# Substitutions in a minibinder directed at a MoaD/ThiS family protein

The target is a MoaD/ThiS family protein from Candidatus Yanofskybacteria.

Target sequence: METEKPKDRNPSTKELEHTVTIGGKPEKVSLEPGARLSDLLKKFLKTHPGLNLAGHSILLNSRLINHHEGELKENPILVQPSTVTIAPRLSGG

Starting binder sequence: SAEERRRRILRQGVDVLRKLLEGVERAAESELEKAKNGAIGYAIKLVRAAAKSRRVRRRLLRRLRRIKASPLSRREFRRELLRIARELVAD

Predicted structure:
């Protein structure tokens, strides 16, 4: 799916390449070390303006991340390449 | 259609549940209870969203409560939740 590109124009900065998966389609997102999950999601949302996180569940490295209408209750620093999964929220009634 | 929406929710929800169970398998001991609770909470929501009848929903929710209360190993916990997912798919 994703083409292999060393796209970072600042090669002296060591970025971490994360993966965000939605609808089964993974997309790579690069951020500097020390960035938080919120920074990753902000960058991802810039290329997905119709996506509303309030209607979705968010997993970080296979762990469910609690959020209230898109506002993260948990916002860890991403110290290593991480995988985020975004899936439609289950309406439990 | 409503059934197409249900099947999509179920497919995506089972995929999420499988990922959460991978997290339970790999969790450090200090994080294990939190990982299990997350998977259980998600499974409860999945049953509520995808069970076709009140009878099936009540039966599976009772099983989830029992699983939550049980001192299951990581492997047993995963097996029980995957069994619930399979029952939802077969429903």
């Amino acid at each position: 799916m994703e083409t292999e590109k060393p796209k970072d124009r600042n090669p002296s900065t060591k970025e971490l390449e994360h993966t965000v998966t939605i609808g089964g389609k993974p997309e790579k997102v690069s951020l500097e070390p020390g960035a938080r999950l919120s920074d990753l999601l902000k960058k991802f949302l810039k290329t997905h303006p119709g996506l509303n996180l309030a209607g979705h569940s968010i997993l970080l490295n296979s762990r469910l991340i609690n959020h209230h209408e898109g506002e993260l209750k948990e916002n860890p620093i991403l110290v290593q390449p991480s995988t985020v999964t975004i899936a439609p929220r289950l309406s439990g009634g | 259609s409503a059934e197409e929406r249900r099947r999509r929710i179920l497919r995506q929800g089972v995929d999420v549940l499988r990922k959460l169970l991978e997290g339970v398998e790999r969790a450090a001991e200090s994080e294990l209870e939190k990982a299990k609770n997350g998977a259980i909470g998600y499974a409860i929501k999945l049953v509520r969203a995808a069970a076709k009848s009140r009878r099936v929903r009540r039966r599976l929710l009772r099983r989830l409560r029992r699983i939550k209360a049980s001192p299951l190993s990581r492997r047993e916990f995963r097996r029980e939740l995957l069994r619930i997912a399979r029952e939802l798919v077969a429903d």

Every structure and outcome described here rests on computational prediction rather than measurement.

## p.Lys36Met/p.Gly38Asp

The first candidate assessed is p.Lys36Met/p.Gly38Asp, and its predicted binding is much stronger than that of the starting design. In the binder's second helix, Gly38 only grazes target Leu64, whereas Asp38 supplies a side chain that rests against it. Position 36 makes no lasting target contact before or after. The added packing, or a steadier helix without glycine, may explain the gain, although neither substitution is tested alone. Both are carried forward.

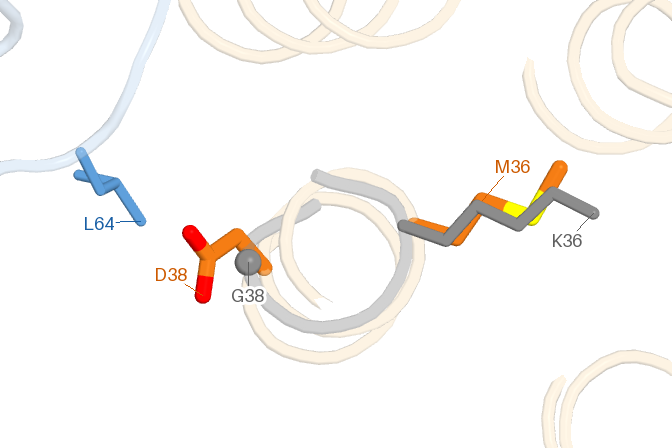
Substitutions p.Lys36Met/p.Gly38Asp with target Leu64, showing old side chains in gray, new ones in orange and target residues in blue. Each close-up shows one of several predicted models, with close polar atoms joined by dashes; a bond that most other predictions lack is treated as absent in the text.

## p.Val16Tyr/p.Tyr42Phe

In the prediction, p.Val16Tyr/p.Tyr42Phe appears highly detrimental to binding. In the best design so far, binder Val16 lies against target Leu59, and binder Tyr42 against target Leu90. The candidate cannot be placed reliably on the target. Tyrosine may be too bulky at position 16, though the hydroxyl lost at 42 could also matter.

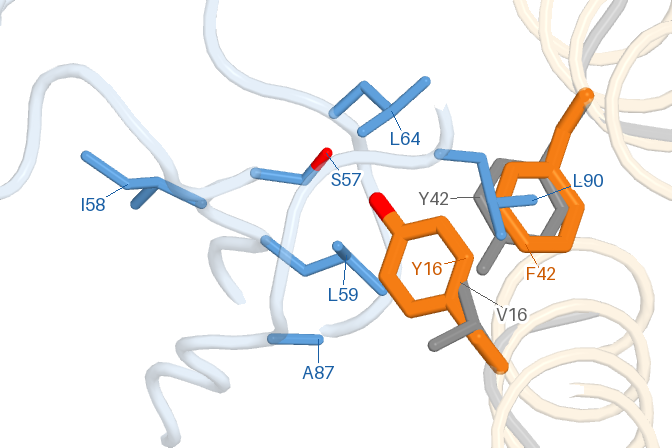
Candidate p.Val16Tyr/p.Tyr42Phe laid onto the earlier design's pose, with target Leu59, Leu64, Ala87 and Leu90.

## p.Glu31Asp/p.Ala35Trp/p.Leu46Val

What p.Glu31Asp/p.Ala35Trp/p.Leu46Val does to predicted binding is reduce it sharply. It shortens two contacting binder residues: Glu31, salt-bridged to target Arg63, and Leu46, packed against target Leu90. It also puts a large ring at position 35, previously without a stable contact. No dependable pose emerges, so lost reach and crowding remain conjectures.

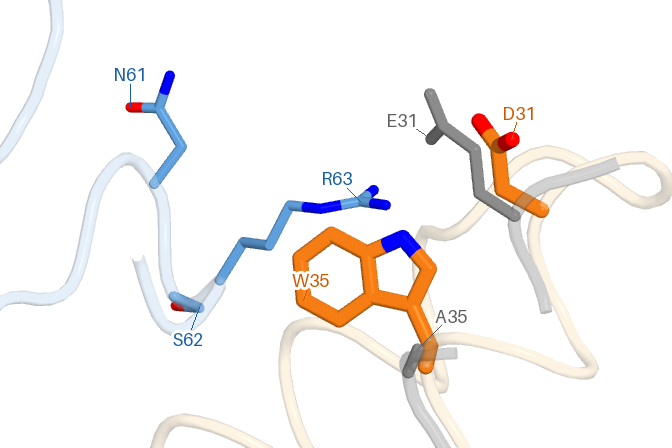
Substitutions p.Glu31Asp/p.Ala35Trp with target Asn61, Ser62 and Arg63.

## p.Val16Ala/p.Leu20Gln/p.Glu31Lys

Our model estimates that p.Val16Ala/p.Leu20Gln/p.Glu31Lys greatly diminishes binding. Beforehand, binder Val16 and Leu20 cover target Leu59, with Leu20 also reaching target Leu64. The new arrangement is uncertain, but a smaller and a more polar residue probably weaken this hydrophobic patch, while Lys31 would face target Arg63 with a like charge.

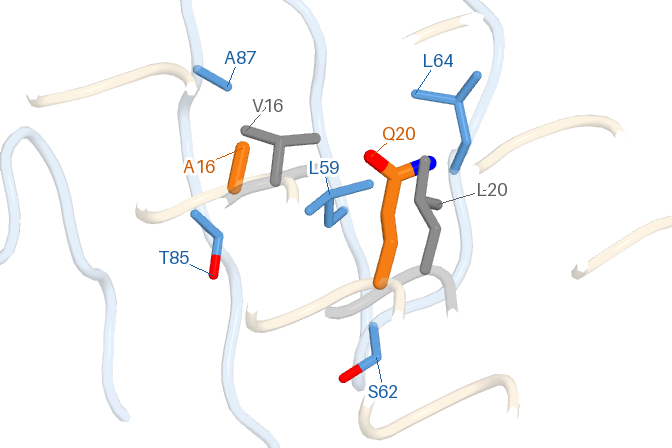
Substitutions p.Val16Ala/p.Leu20Gln with target Leu59, Leu64, Thr85 and Ala87.

## p.Asp38Trp/p.Arg48Phe

With p.Asp38Trp/p.Arg48Phe, the modelled complex seems far more loosely bound. Binder Asp38 originally meets target Leu64, while binder Arg48 merely brushes the target's terminal Gly92 and Gly93. Tryptophan may not fit where aspartate does, but without a trustworthy pose the cause is unresolved.

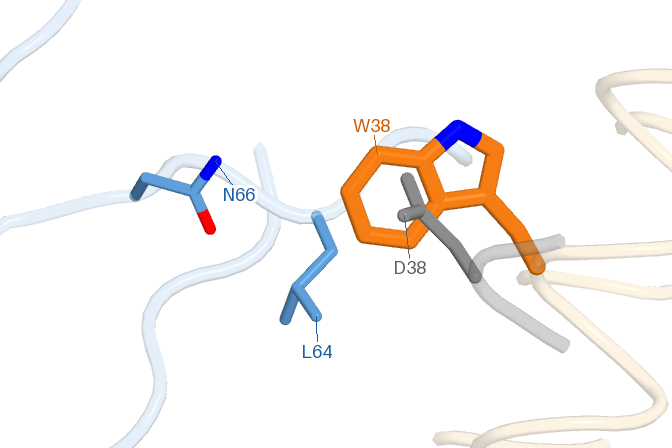
Substitution p.Asp38Trp with target Leu64 and Asn66.

## p.Val16Ile/p.Glu31Ser/p.Lys34Leu

The candidate assessed here is p.Val16Ile/p.Glu31Ser/p.Lys34Leu, and its predicted binding is much weaker than that of the best design so far. Binder Ile16 keeps target Leu59 and adds Thr85 and Ala87. Binder Leu34 replaces a like charge near target Arg63 with packing, and binder Lys19 gains a backbone hydrogen bond with target Ser62. Ser31, however, loses the salt bridge to Arg63, which may outweigh all these additions.

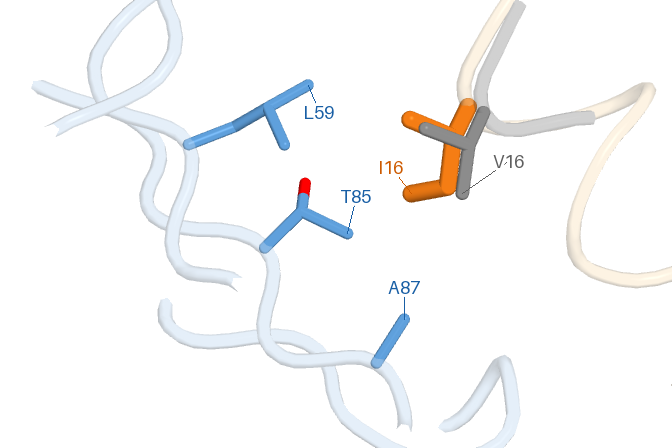
Substitution p.Val16Ile with target Leu59, Thr85 and Ala87.

## p.Gln12His/p.Lys19His

The pair p.Gln12His/p.Lys19His appears severely harmful to predicted binding. Binder Gln12 initially just reaches target Pro88, while binder Lys19 lies across target Leu59 and Thr85. The candidate's placement is unclear. A short, rigid imidazole may be a poor substitute for lysine's flexible chain.

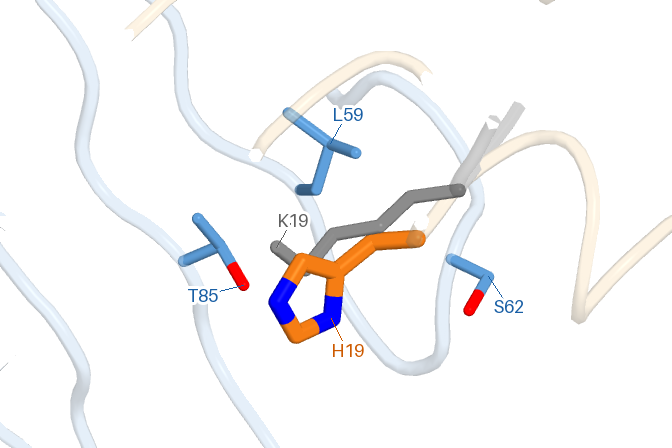
Substitution p.Lys19His with target Leu59, Ser62 and Thr85.

## p.Ala35Ile/p.Lys45Leu

What p.Ala35Ile/p.Lys45Leu does to computed binding is lower it greatly. Binder Ile35 gains packing against target Arg63, and binder Leu45 contacts target Leu90 as lysine does. Elsewhere, binder Lys19 leaves target Leu59 and gains a backbone hydrogen bond with target Ser62. These modest changes do not clearly explain so large a loss.

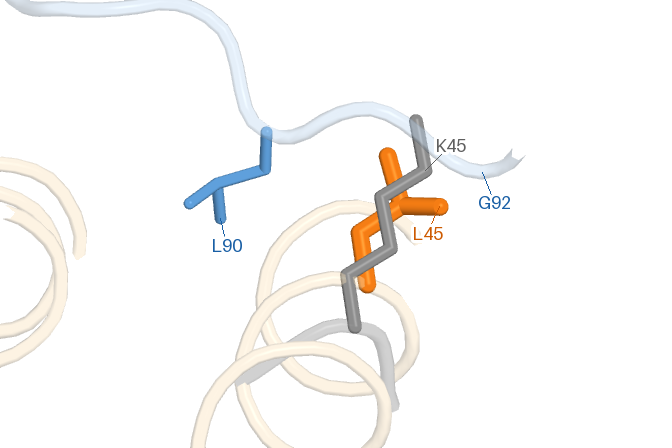
Substitution p.Lys45Leu with target Leu90 and Gly92.

## p.Lys19Ala/p.Ala35Pro

Our model estimates that p.Lys19Ala/p.Ala35Pro weakens binding severely, and it offers no reliable pose. Alanine removes most of the binder side chain that covers target Leu59 and Thr85. Proline, lacking a backbone amide hydrogen, may additionally distort the binder's second helix.

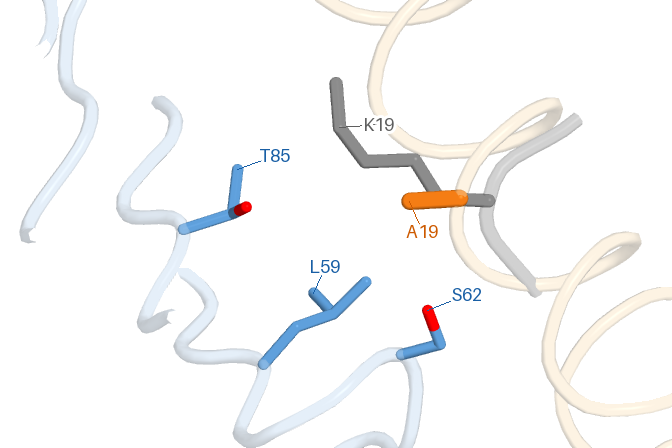
Substitution p.Lys19Ala with target Leu59, Ser62 and Thr85.

## p.Glu31Trp/p.Lys34Phe

With p.Glu31Trp/p.Lys34Phe, the predicted complex seems much less tightly bound, and its geometry is uncertain. Replacing binder Lys34 removes a positive charge near target Arg63, but replacing binder Glu31 removes that arginine's salt-bridge partner. Two aromatic rings apparently cannot compensate.

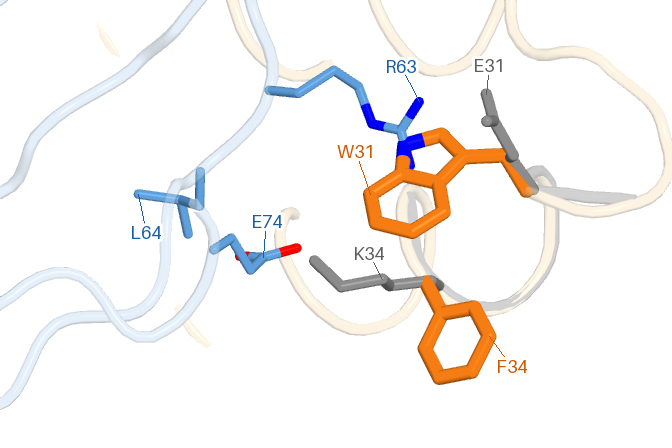
Candidate p.Glu31Trp/p.Lys34Phe laid onto the earlier design's pose, with target Arg63, Leu64 and Glu74.

## p.Glu31His/p.Asp38Asn

Here p.Glu31His/p.Asp38Asn is assessed, and its expected binding is far weaker than that of the best design so far. Binder His31 loses the bridge to target Arg63, and binder Asn38 no longer meets target Leu64, although binder Lys19 gains a backbone hydrogen bond with target Ser62. This suggests that the target loop prefers acidic partners.

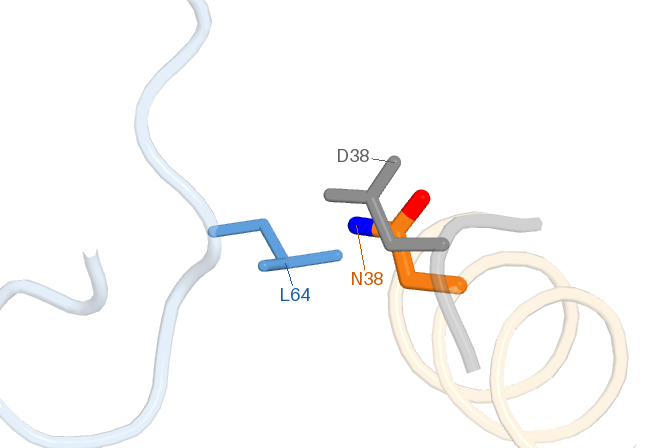
Substitution p.Asp38Asn with target Leu64.

## p.Lys34Arg/p.Asp38Glu

The pair p.Lys34Arg/p.Asp38Glu appears beneficial to predicted binding. Binder Glu38, one methylene longer than aspartate, still packs against target Leu64 and now hydrogen-bonds to its backbone. Binder Arg34 remains a like charge near target Arg63. Elsewhere, binder Gln12 settles against target Gly23, while binder Lys19 gains a hydrogen bond to target Thr85 and a backbone one with Ser62. The gain may therefore be spread across both helices. Both substitutions are carried forward.

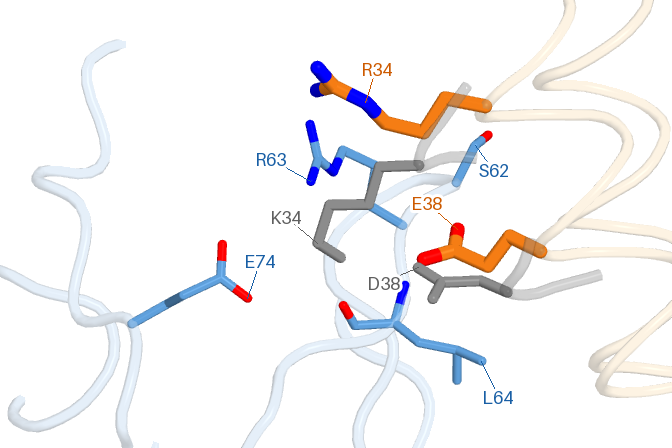
Substitutions p.Lys34Arg/p.Asp38Glu with target Ser62, Arg63, Leu64 and Glu74.

## p.Arg11Glu/p.Gln12Tyr/p.Gly23Asn

What p.Arg11Glu/p.Gln12Tyr/p.Gly23Asn does to modelled binding is reduce it drastically. Binder Arg11 and Gln12 each hydrogen-bond to the backbone of target Gly23, and neither replacement does. Tyr12 keeps packing against target Gly23 and Pro88 and adds Ala87, while the binder's own position 23 makes fuller contact with target Ser62. Binder Lys19 now touches target Thr85 without hydrogen-bonding. The extra packing seemingly fails to repay the lost polar contacts.

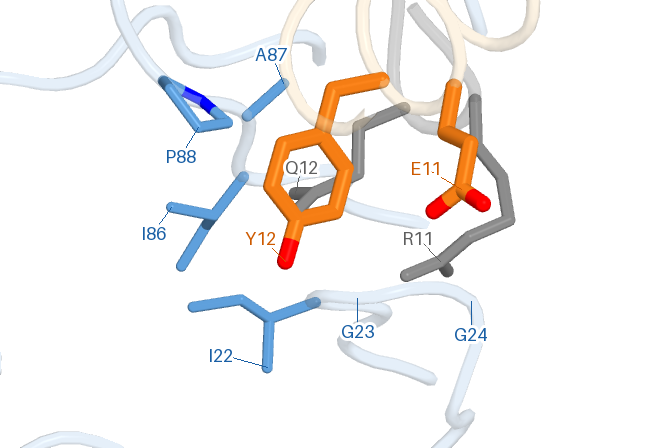
Substitutions p.Arg11Glu/p.Gln12Tyr with target Gly23, Ala87 and Pro88.

## p.Lys19His/p.Glu22Pro

Our model estimates that p.Lys19His/p.Glu22Pro greatly reduces binding. In the best design so far, binder Lys19 engages target Leu59, Ser62 and Thr85, whereas binder Glu22 only skims Ser62. No convincing pose remains. Histidine may fail to reproduce lysine's contacts, and proline may disrupt the first helix.

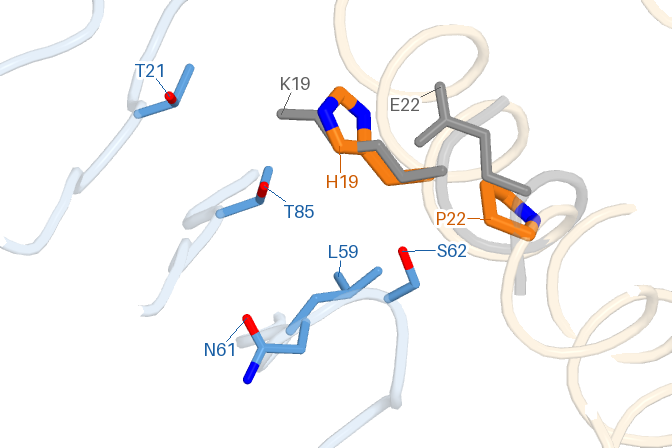
Substitutions p.Lys19His/p.Glu22Pro with target Leu59, Ser62 and Thr85.

## p.Gln12Met/p.Lys19Glu/p.Glu38Asp

With p.Gln12Met/p.Lys19Glu/p.Glu38Asp, the modelled complex seems more tightly bound. Binder Met12 gives up target Gly23 and lies against the nonpolar Ala87 and Pro88. Binder Glu19 retains packing with target Leu59 and the hydrogen bond to Thr85, and packs against Ser62 in place of the backbone bond. Binder Asp38 keeps contact with target Leu64 but loses the hydrogen bond.

The pose also shifts: binder Arg34 forms a salt bridge with target Glu74, and binder Ala35 meets target Arg63. This reseating may underlie the gain, which no single substitution can claim. All three are carried forward.

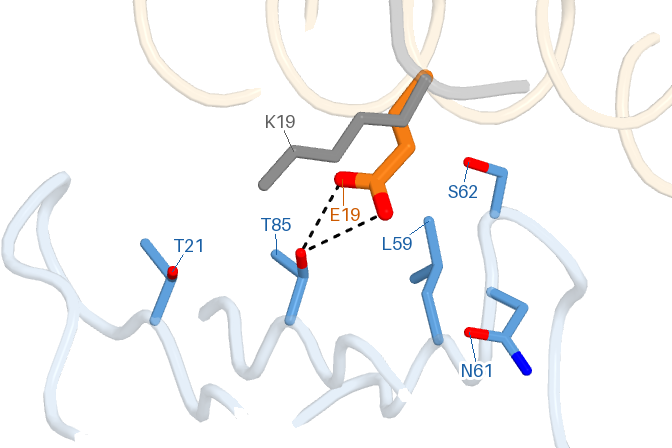
Substitution p.Lys19Glu with target Leu59, Ser62 and Thr85.

## p.Met12Trp/p.Leu20Val/p.Glu31Gln

It is p.Met12Trp/p.Leu20Val/p.Glu31Gln that is assessed here, and its predicted binding falls far below that of the best design so far. Binder Trp12 keeps target Pro88 but exchanges Ala87 for Leu90. The shorter Val20 loses target Leu59, neutral Gln31 scarcely contacts target Arg63, and binder Asp38 parts from target Leu64. Both packing and charge pairing probably suffer.

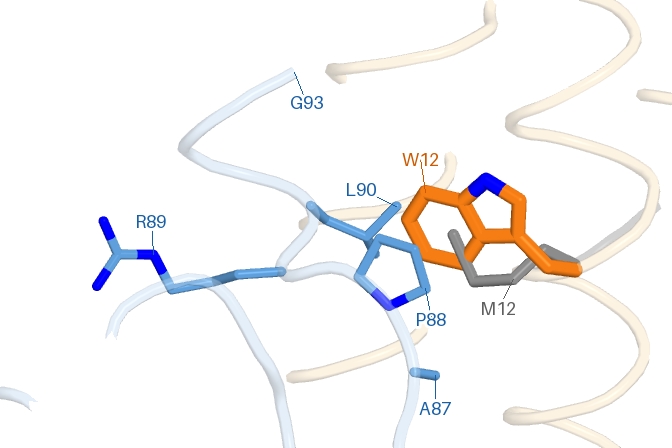
Substitution p.Met12Trp with target Ala87, Pro88 and Leu90.

## p.Glu19Ser/p.Glu31Asp

The pair p.Glu19Ser/p.Glu31Asp appears strongly detrimental to computed binding. Binder Ser19 hydrogen-bonds to target Ser62 but abandons Leu59 and Thr85. Binder Asp31 keeps its charge yet hardly reaches target Arg63, which also loses contact with binder Ala35. Side-chain length plausibly matters at both substituted sites.

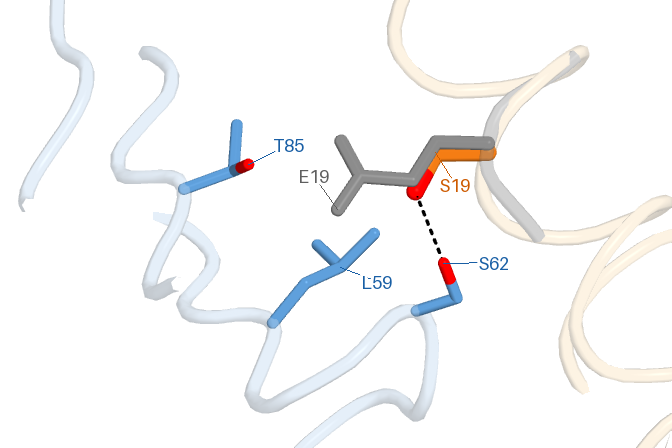
Substitution p.Glu19Ser with target Leu59, Ser62 and Thr85.

## The resulting design and the target's preferences

The best design overall is p.Gln12Met/p.Lys19Glu/p.Lys34Arg/p.Lys36Met/p.Gly38Asp. It is predicted to bind far better than the starting design, with a confidently modelled interface.

Final binder sequence: SAEERRRRILRMGVDVLRELLEGVERAAESELERAMNDAIGYAIKLVRAAAKSRRVRRRLLRRLRRIKASPLSRREFRRELLRIARELVAD

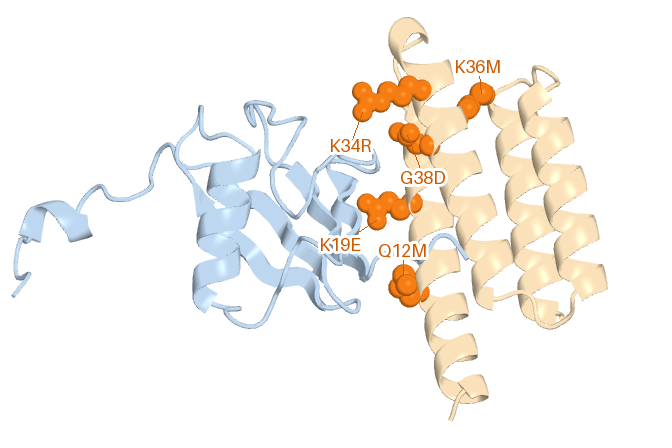
The final complex, with the target pale blue, the binder pale orange and side chains that differ from the start as orange spheres.

On the binder's first helix, the predictions favor moderately sized hydrophobic residues: Met12 against target Ala87 and Pro88, Val16 against target Leu59, and Leu20 against target Leu59 and Leu64. Position 19 suits a long polar side chain, such as glutamate, that can both pack and hydrogen-bond to target Thr85.

On the second helix, they favor Glu31 paired with target Arg63. Every candidate replacing it fares much worse, even with aspartate, though always alongside other substitutions. They also favor Arg34 within reach of target Glu74, a small Ala35, and an acidic residue at 38 against target Leu64, with binder Tyr42, Lys45 and Leu46 retained around target Leu90.

As far as combined substitutions can show, the predictions disfavor prolines within these helices, new aromatic residues at the interface, shorter side chains at binder positions 19, 20 and 31, and extra packing bought at the cost of the salt bridge to target Arg63.